User: The target is the bacterial DNA sulfur modification protein DndE.

Target sequence: MAQKSKTDTFKPGDPFPIDTIRVSERAKQQLITLKRNTGIEHWNVLCRWALCVSLQEPSKPPIEGESALSSLEMHWKTFAGHEEDAYKAVLLARVIKDFGTVSPSLISTQFRLHLHRGISRLAGKKIRSIEDLVRVAVDA

Starting nanobody, numbered sequentially along the chain: EVQLVESGGGLVQPGRSLTLSCAASGFTVSPGFSGWYRQAPGKQRELVAAIFGGPTYYADSVKGRFTISRDNAKNSIYLQMNSLRPEDTALYYCAAKELGGRPLYWGQGTQVTVSS

Predicted structure:
């Protein structure tokens, strides 16, 4: 078993542990390219797509070392938009599936890892249009 | 058991509107992929509109006329079709994919016929 902290369990009524989202400099550059190529105007939209792409992947996102953070940041509520409860639910479900437990630190770490993996996946797939994003969404 | 059930198709005159509905059961549509496809006789099925990660996609042939939406409380997907044209005549399918590696699910389809 990978996680041993039994006293740091997150319950649905607890405050959500993610307040501000920041991406690495590398991720920011990848998002700039995606924004140009797709015509999507808003960072939160691209980031939501990236998160969903990573959550579709059965494997756990790899643990990455520290990366230089960029000036691109947003509040969680800006990221999640009108579907905040849905994004919380799918993230919690994935953490439980992968780790058998859920804690504030797991939620925060796994969100960051999934977000950055998703951005990297979109960057690696030569996305040139919204049609390409849809194809990524429907692939297994 | 997963089910997608379309409704709202029919015969309408050009220039009129229809709303297609798709009720999902056995899984939650948001925030996964939700889409409407159509297939006209003798043609390949094509994606008409989709939602994934919040934003929407529309095929060029329907932009400005069709609107996809999702009601998460009702676990339902909608397609508002305005200014219908004869070339919109097709069997329309709801399609959805839950996050987490489950397959893309399909409804049985609802017929839309646009004719004078």
């Amino acid at each position: 078993m990978a996680q041993k902290s039994k006293t740091d369990t997150f319950k649905p009524g607890d405050p959500f542990p993610i307040d501000t989202i920041r991406v690495s400099e590398r991720a920011k550059q990848q998002l700039i390219t995606l924004k140009r190529n797709t015509g999507i105007e808003h960072w939160n939209v691209l980031c939501r797509w990236a998160l969903c792409v990573s959550l579709q992947e059965p494997s756990k996102p790899p643990i990455e070392g520290e990366s230089a953070l960029s000036s691109l940041e947003m509040h969680w509520k800006t990221f999640a938009g009108h579907e905040e409860d849905a994004y919380k639910a799918v993230l919690l479900a994935r953490v439980i599936k992968d780790f058998g437990t859920v804690s504030p630190s797991l939620i925060s770490t796994q969100f960051r890892l999934h977000l950055h993996r998703g951005i990297s996946r979109l960057a690696g797939k030569k996305i040139r249009s919204i049609e390409d994003l849809v194809r990524v969404a429907v692939d297994a | 058991e997963v089910q997608l059930v379309e409704s709202g198709g029919g015969l309408v005159q050009p220039g009129r509107s229809l709303t297609l509905s798709c009720a999902a059961s056995g899984f939650t549509v948001s925030p996964g992929f939700s889409g409407w496809y159509r297939q006209a006789p003798g043609k390949q099925r094509e994606l008409v509109a989709a939602i994934f990660g919040g934003p929407t996609y529309y095929a060029d042939s329907v932009k400005g006329r069709f609107t996809i939406s999702r009601d998460n409380a009702k676990n339902s997907i909608y397609l508002q079709m305005n200014s219908l044209r004869p070339e919109d005549t097709a069997l329309y399918y709801c399609a959805a994919k839950e996050l987490g590696g489950r397959p893309l699910y399909w409804g049985q389809g609802t017929q839309v016929t646009v004719s004078s």

All structures and binding outcomes here come from computed models of the complex, not from measurements. What does the binder swap L104R do?

Expert: It ranks worse than the start. In CDR3, L104 has no stable contact with the target, while arginine rests against target V138. That added contact does not explain the decline.

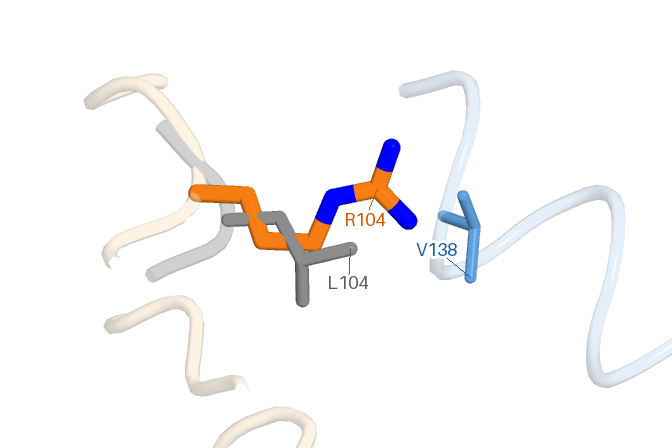
L104R beside target V138, with the old side chain gray, the new one orange and the target blue. The close-ups each come from a single predicted structure, whose polar contacts are dashed; some don't hold up in repeat predictions, and the text doesn't count them.

User: What about L99Y on the starting design?

Expert: Predicted binding is reduced. CDR3's L99 lies against target C52, L55, Q56 and V90. Tyrosine keeps only L55, and binder G53 loses its backbone hydrogen bond to target R48. The longer, hydroxyl-tipped side chain may fit this largely nonpolar patch poorly.

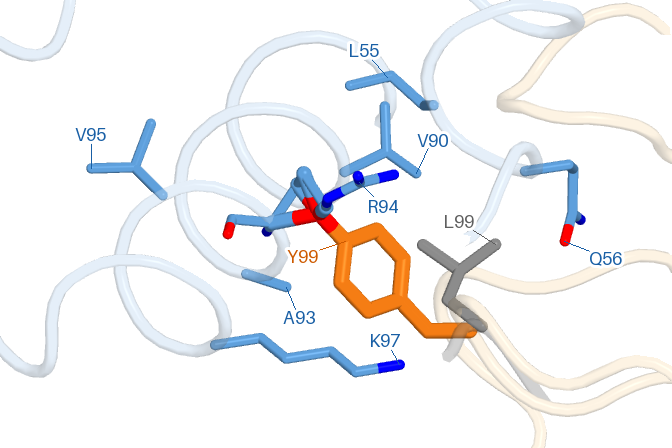
L99Y, with the old binder overlaid on the new pose, near target L55, Q56 and V90.

User: And P31Q together with F33S?

Expert: The pair is predicted to bind better and becomes the best design so far. In CDR1, P31 touches target Y87 and V90, whereas glutamine meets A89, V90 and A93 and hydrogen-bonds to the V90 backbone. F33S trades packing against target V134 and V138 for a hydrogen bond to Q56.

The binder shifts, and its F52 takes over V134 and V138 while giving up target C52 and a backbone hydrogen bond to W49. Neither swap can be credited alone.

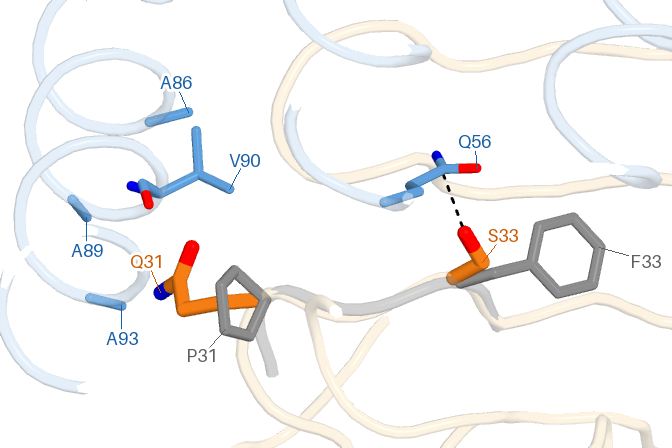
P31Q and F33S, with the old binder overlaid on the new pose, near target Q56, V90 and A93.

User: Keeping those, what do L99F and G101E do?

Expert: They are predicted to boost binding, and both carry forward. Phenylalanine keeps leucine's contacts with target L55 and V90 and exchanges A93 and R94 for C52 and Q56. Also in CDR3, G101 only grazes target Q56 and P58, while glutamate forms a salt bridge with target K97. Binder G100 gains a backbone hydrogen bond to target L55, though Q31 lets go of target A89 and V90. The gain could come from the ring, the charge or both.

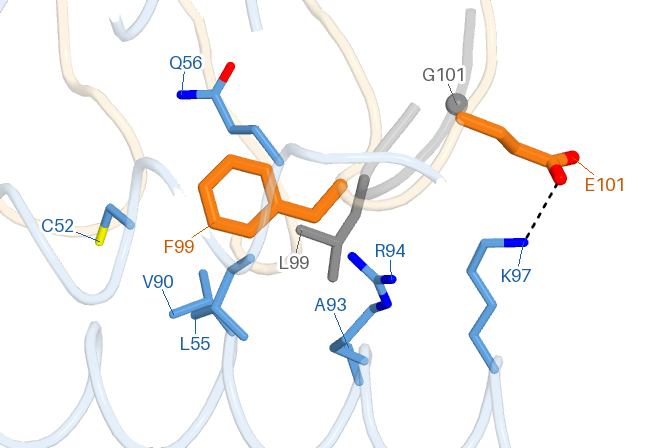
L99F and G101E with target C52, L55, Q56, V90 and K97.

User: How does G100Q fare?

Expert: It ranks far worse than the best design so far. G100 in CDR3 hydrogen-bonds backbone to backbone with target L55 and Q56, and with glutamine the binder cannot be placed reliably. So close an approach may leave no room for a side chain.

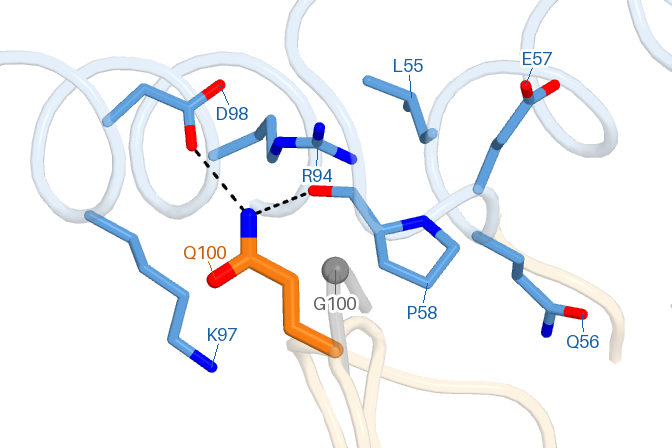
G100Q with target L55, Q56, E57 and P58.

User: What happens with G53L?

Expert: This design is predicted to bind worse. G53 in CDR2 skims target C52, A86 and V90, while leucine presses against C52, Y87 and V90. Other contacts rearrange, with binder P55 trading target Y87 for R48 and binder Q31 trading target A93 for V90. The added bulk may displace useful packing.

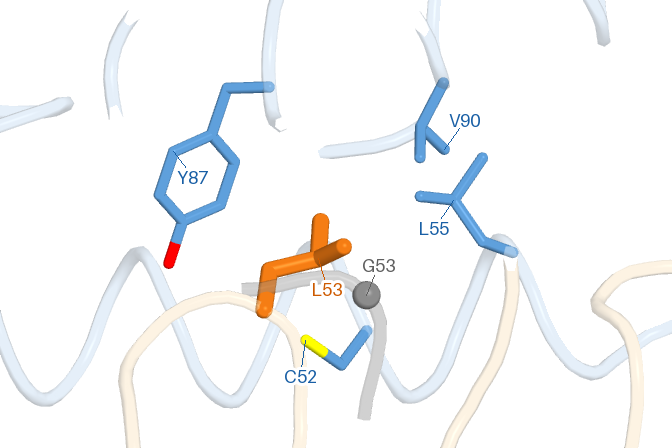
G53L with target C52, L55, Y87 and V90.

User: And F52I next door?

Expert: Predicted binding falls sharply. F52 spans target W49, V134, A137 and V138, but isoleucine reaches only W49, and binder F99 loses target C52. A smaller, branched side chain apparently cannot cover this broad hydrophobic surface.

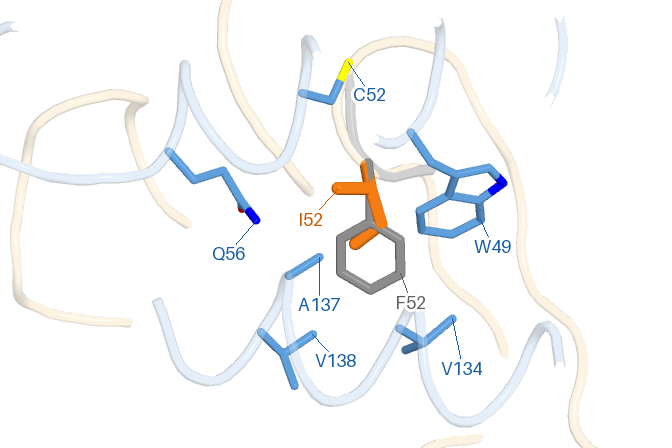
F52I with target W49, V134, A137 and V138.

User: What about G32F with P55Y?

Expert: Together they are predicted to be very harmful. G32 in CDR1 brushes target V90, and P55 in CDR2 nestles against target W49, C52 and Y87. The variant has no dependable pose. Crowding by either new ring is plausible, but their effects cannot be separated.

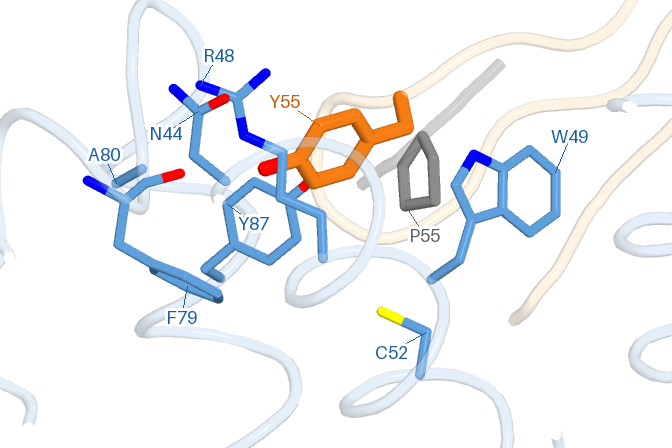
P55Y overlaid on the earlier pose, near target W49, C52 and Y87.

User: How do F99Y and G100Y do together?

Expert: They rank much worse. F99 sits against target C52, L55, Q56 and V90, beside the backbone bonds of binder G100, and the two tyrosines leave the docking uncertain. Both swaps echo earlier setbacks at these positions, so either could be responsible.

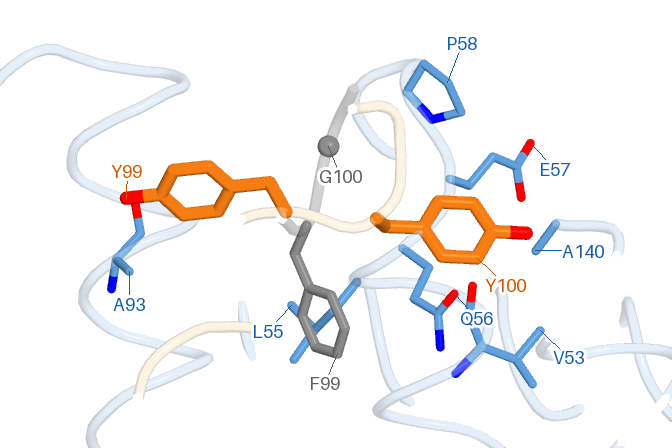
F99Y and G100Y overlaid on the earlier pose, near target L55, Q56 and P58.

User: And G100L alone?

Expert: It is predicted to diminish binding greatly. Glycine's backbone pairing with target L55 and Q56 gives way to no trustworthy arrangement. Nonpolar leucine fares like polar glutamine, suggesting that glycine's small size or backbone flexibility is what matters.

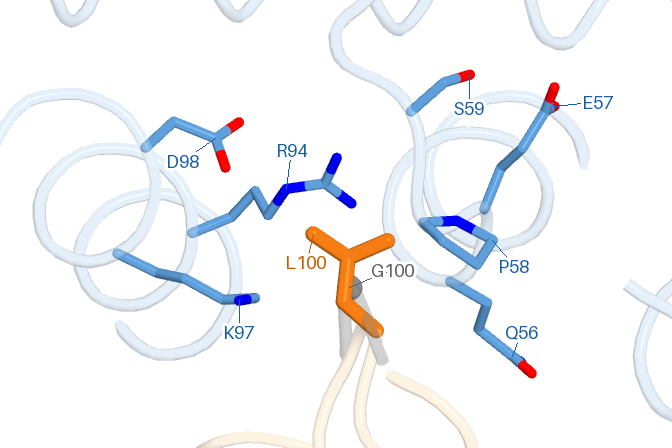
G100L overlaid on the earlier pose, near target Q56, P58 and R94.

User: What does Y57D with F99G do?

Expert: Predicted binding is greatly reduced. CDR2's Y57 leans on target E131 and V134, and F99 covers the patch around target L55. Without both rings, the model finds no convincing placement. Lost packing may contribute, as may an aspartate near the acidic E131.

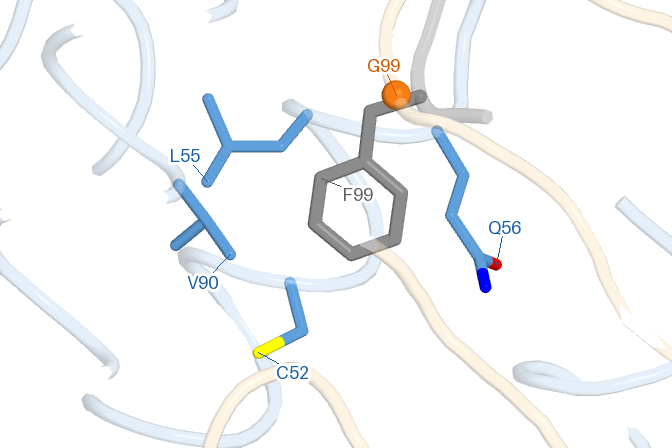
F99G with target C52, L55, Q56 and V90.

User: And G53D with F99V?

Expert: This pair ranks far below the best design so far, and its pose is too uncertain to read. Aspartate may bring a charge to where G53 skirts target C52, A86 and V90, while valine may be too short to replace phenylalanine's packing.

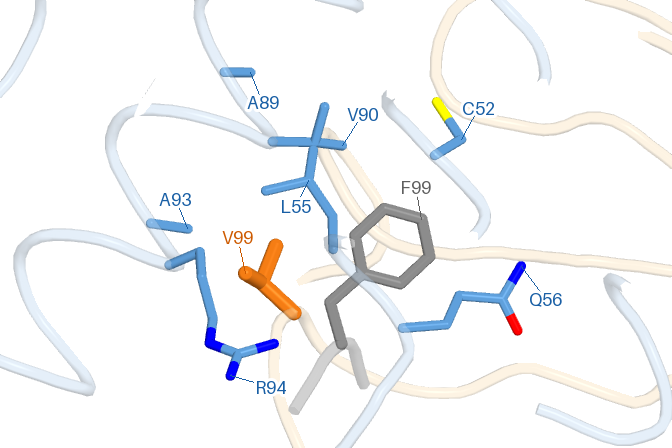
F99V overlaid on the earlier pose, near target C52, L55, Q56 and V90.

User: How about Y57I with G100M?

Expert: The design is predicted to bind much worse. It alters both the ring against target E131 and V134 and the glycine paired with target L55 and Q56, and no reliable complex emerges. Losing G100 could be enough, so the effect of Y57I remains unclear.

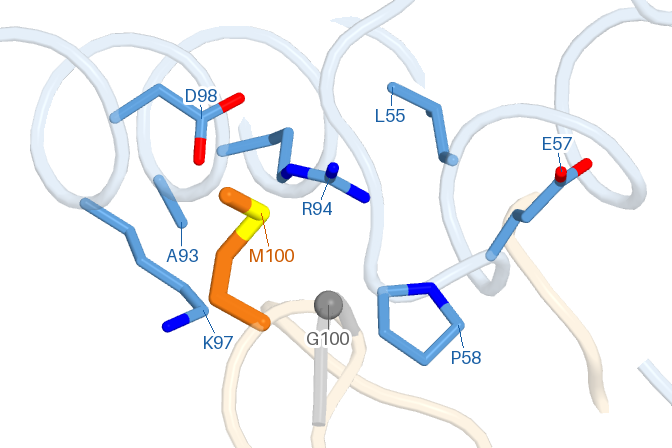
G100M overlaid on the earlier pose, near target L55, P58 and R94.

User: What about F52V with P55L?

Expert: These rank worse. Valine touches target W49 and C52 but misses V134, A137 and V138, which phenylalanine covers. Leucine keeps proline's contact with target W49 and exchanges C52 and Y87 for R48. The lost hydrophobic coverage recalls F52I, although the contacts do not show why this decline is milder.

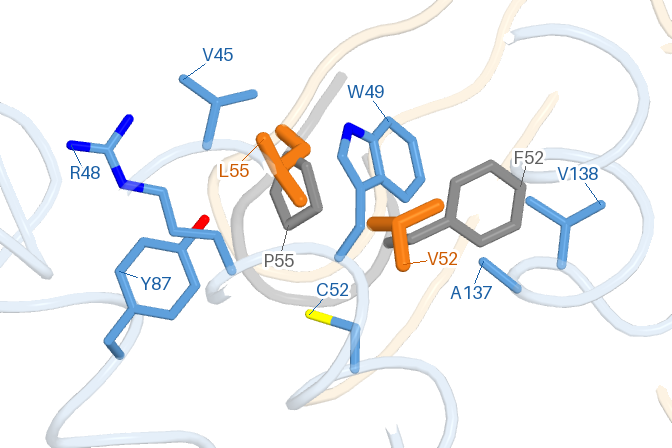
F52V and P55L with target R48, W49, C52, Y87 and V138.

User: What does L104R do on the best design so far?

Expert: Here it is predicted to be helpful, and it is kept. Leucine again has no lasting contact, but arginine now hydrogen-bonds to target Q56 and the backbone of V138. Binder Y57 also picks up target W49, and binder K97 meets target Q56. The same swap ranks worse on the starting design, so the intervening swaps probably bring these partners within arginine's reach.

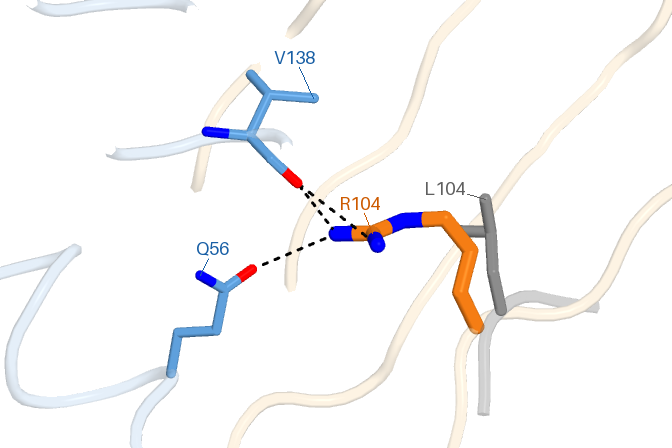
L104R with target Q56 and V138.

User: With that in place, what about G54L?

Expert: Predicted binding drops steeply. CDR2's G54 lightly touches target C52, E83, A86 and Y87, while leucine packs against E83, A86, Y87 and V90. Binder S33 gains a hydrogen bond to target Q56, but P55 loses target Y87 and Y57 loses target W49. As with G53L, bulk may push neighbors off their partners.

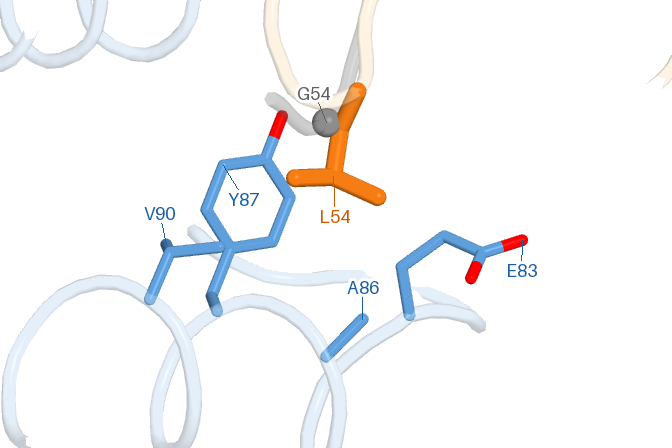
G54L with target E83, A86, Y87 and V90.

User: Which design is best overall, and what does this target want from a binder?

Expert: The best carries P31Q, F33S, L99F, G101E and L104R. It ranks far better than the start, and its interface is predicted with confidence.

Final sequence: EVQLVESGGGLVQPGRSLTLSCAASGFTVSQGSSGWYRQAPGKQRELVAAIFGGPTYYADSVKGRFTISRDNAKNSIYLQMNSLRPEDTALYYCAAKEFGERPRYWGQGTQVTVSS

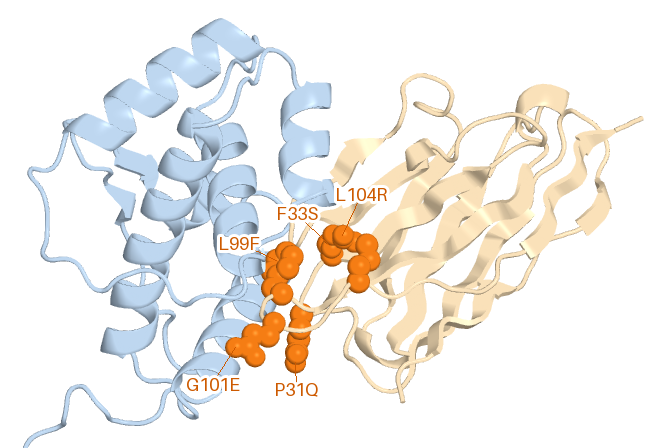
The final complex, with the target pale blue, the binder pale orange and side chains that differ from the start as orange spheres.

The predictions favor aromatic rings at binder positions 52 and 99. In the final complex, F52 covers target W49, C52, V53, Q56 and A137, and F99 covers target C52, L55, Q56 and V90. Binder P55 and Y57 extend the packing around target W49.

Polar contacts complete the interface. Binder G100 pairs with the backbone of target Q56, and R104, given the other swaps, hydrogen-bonds to target Q56 and V138. Binder Q31, S33 and E101 are favored only as parts of paired swaps. E101 ends up against target P58, with binder E98 supplying the salt bridge to target K97.

The predictions argue against replacing glycine at binder position 100, adding bulk at 53 or 54, shrinking the ring at 52 to a branched side chain, or placing tyrosine at 99.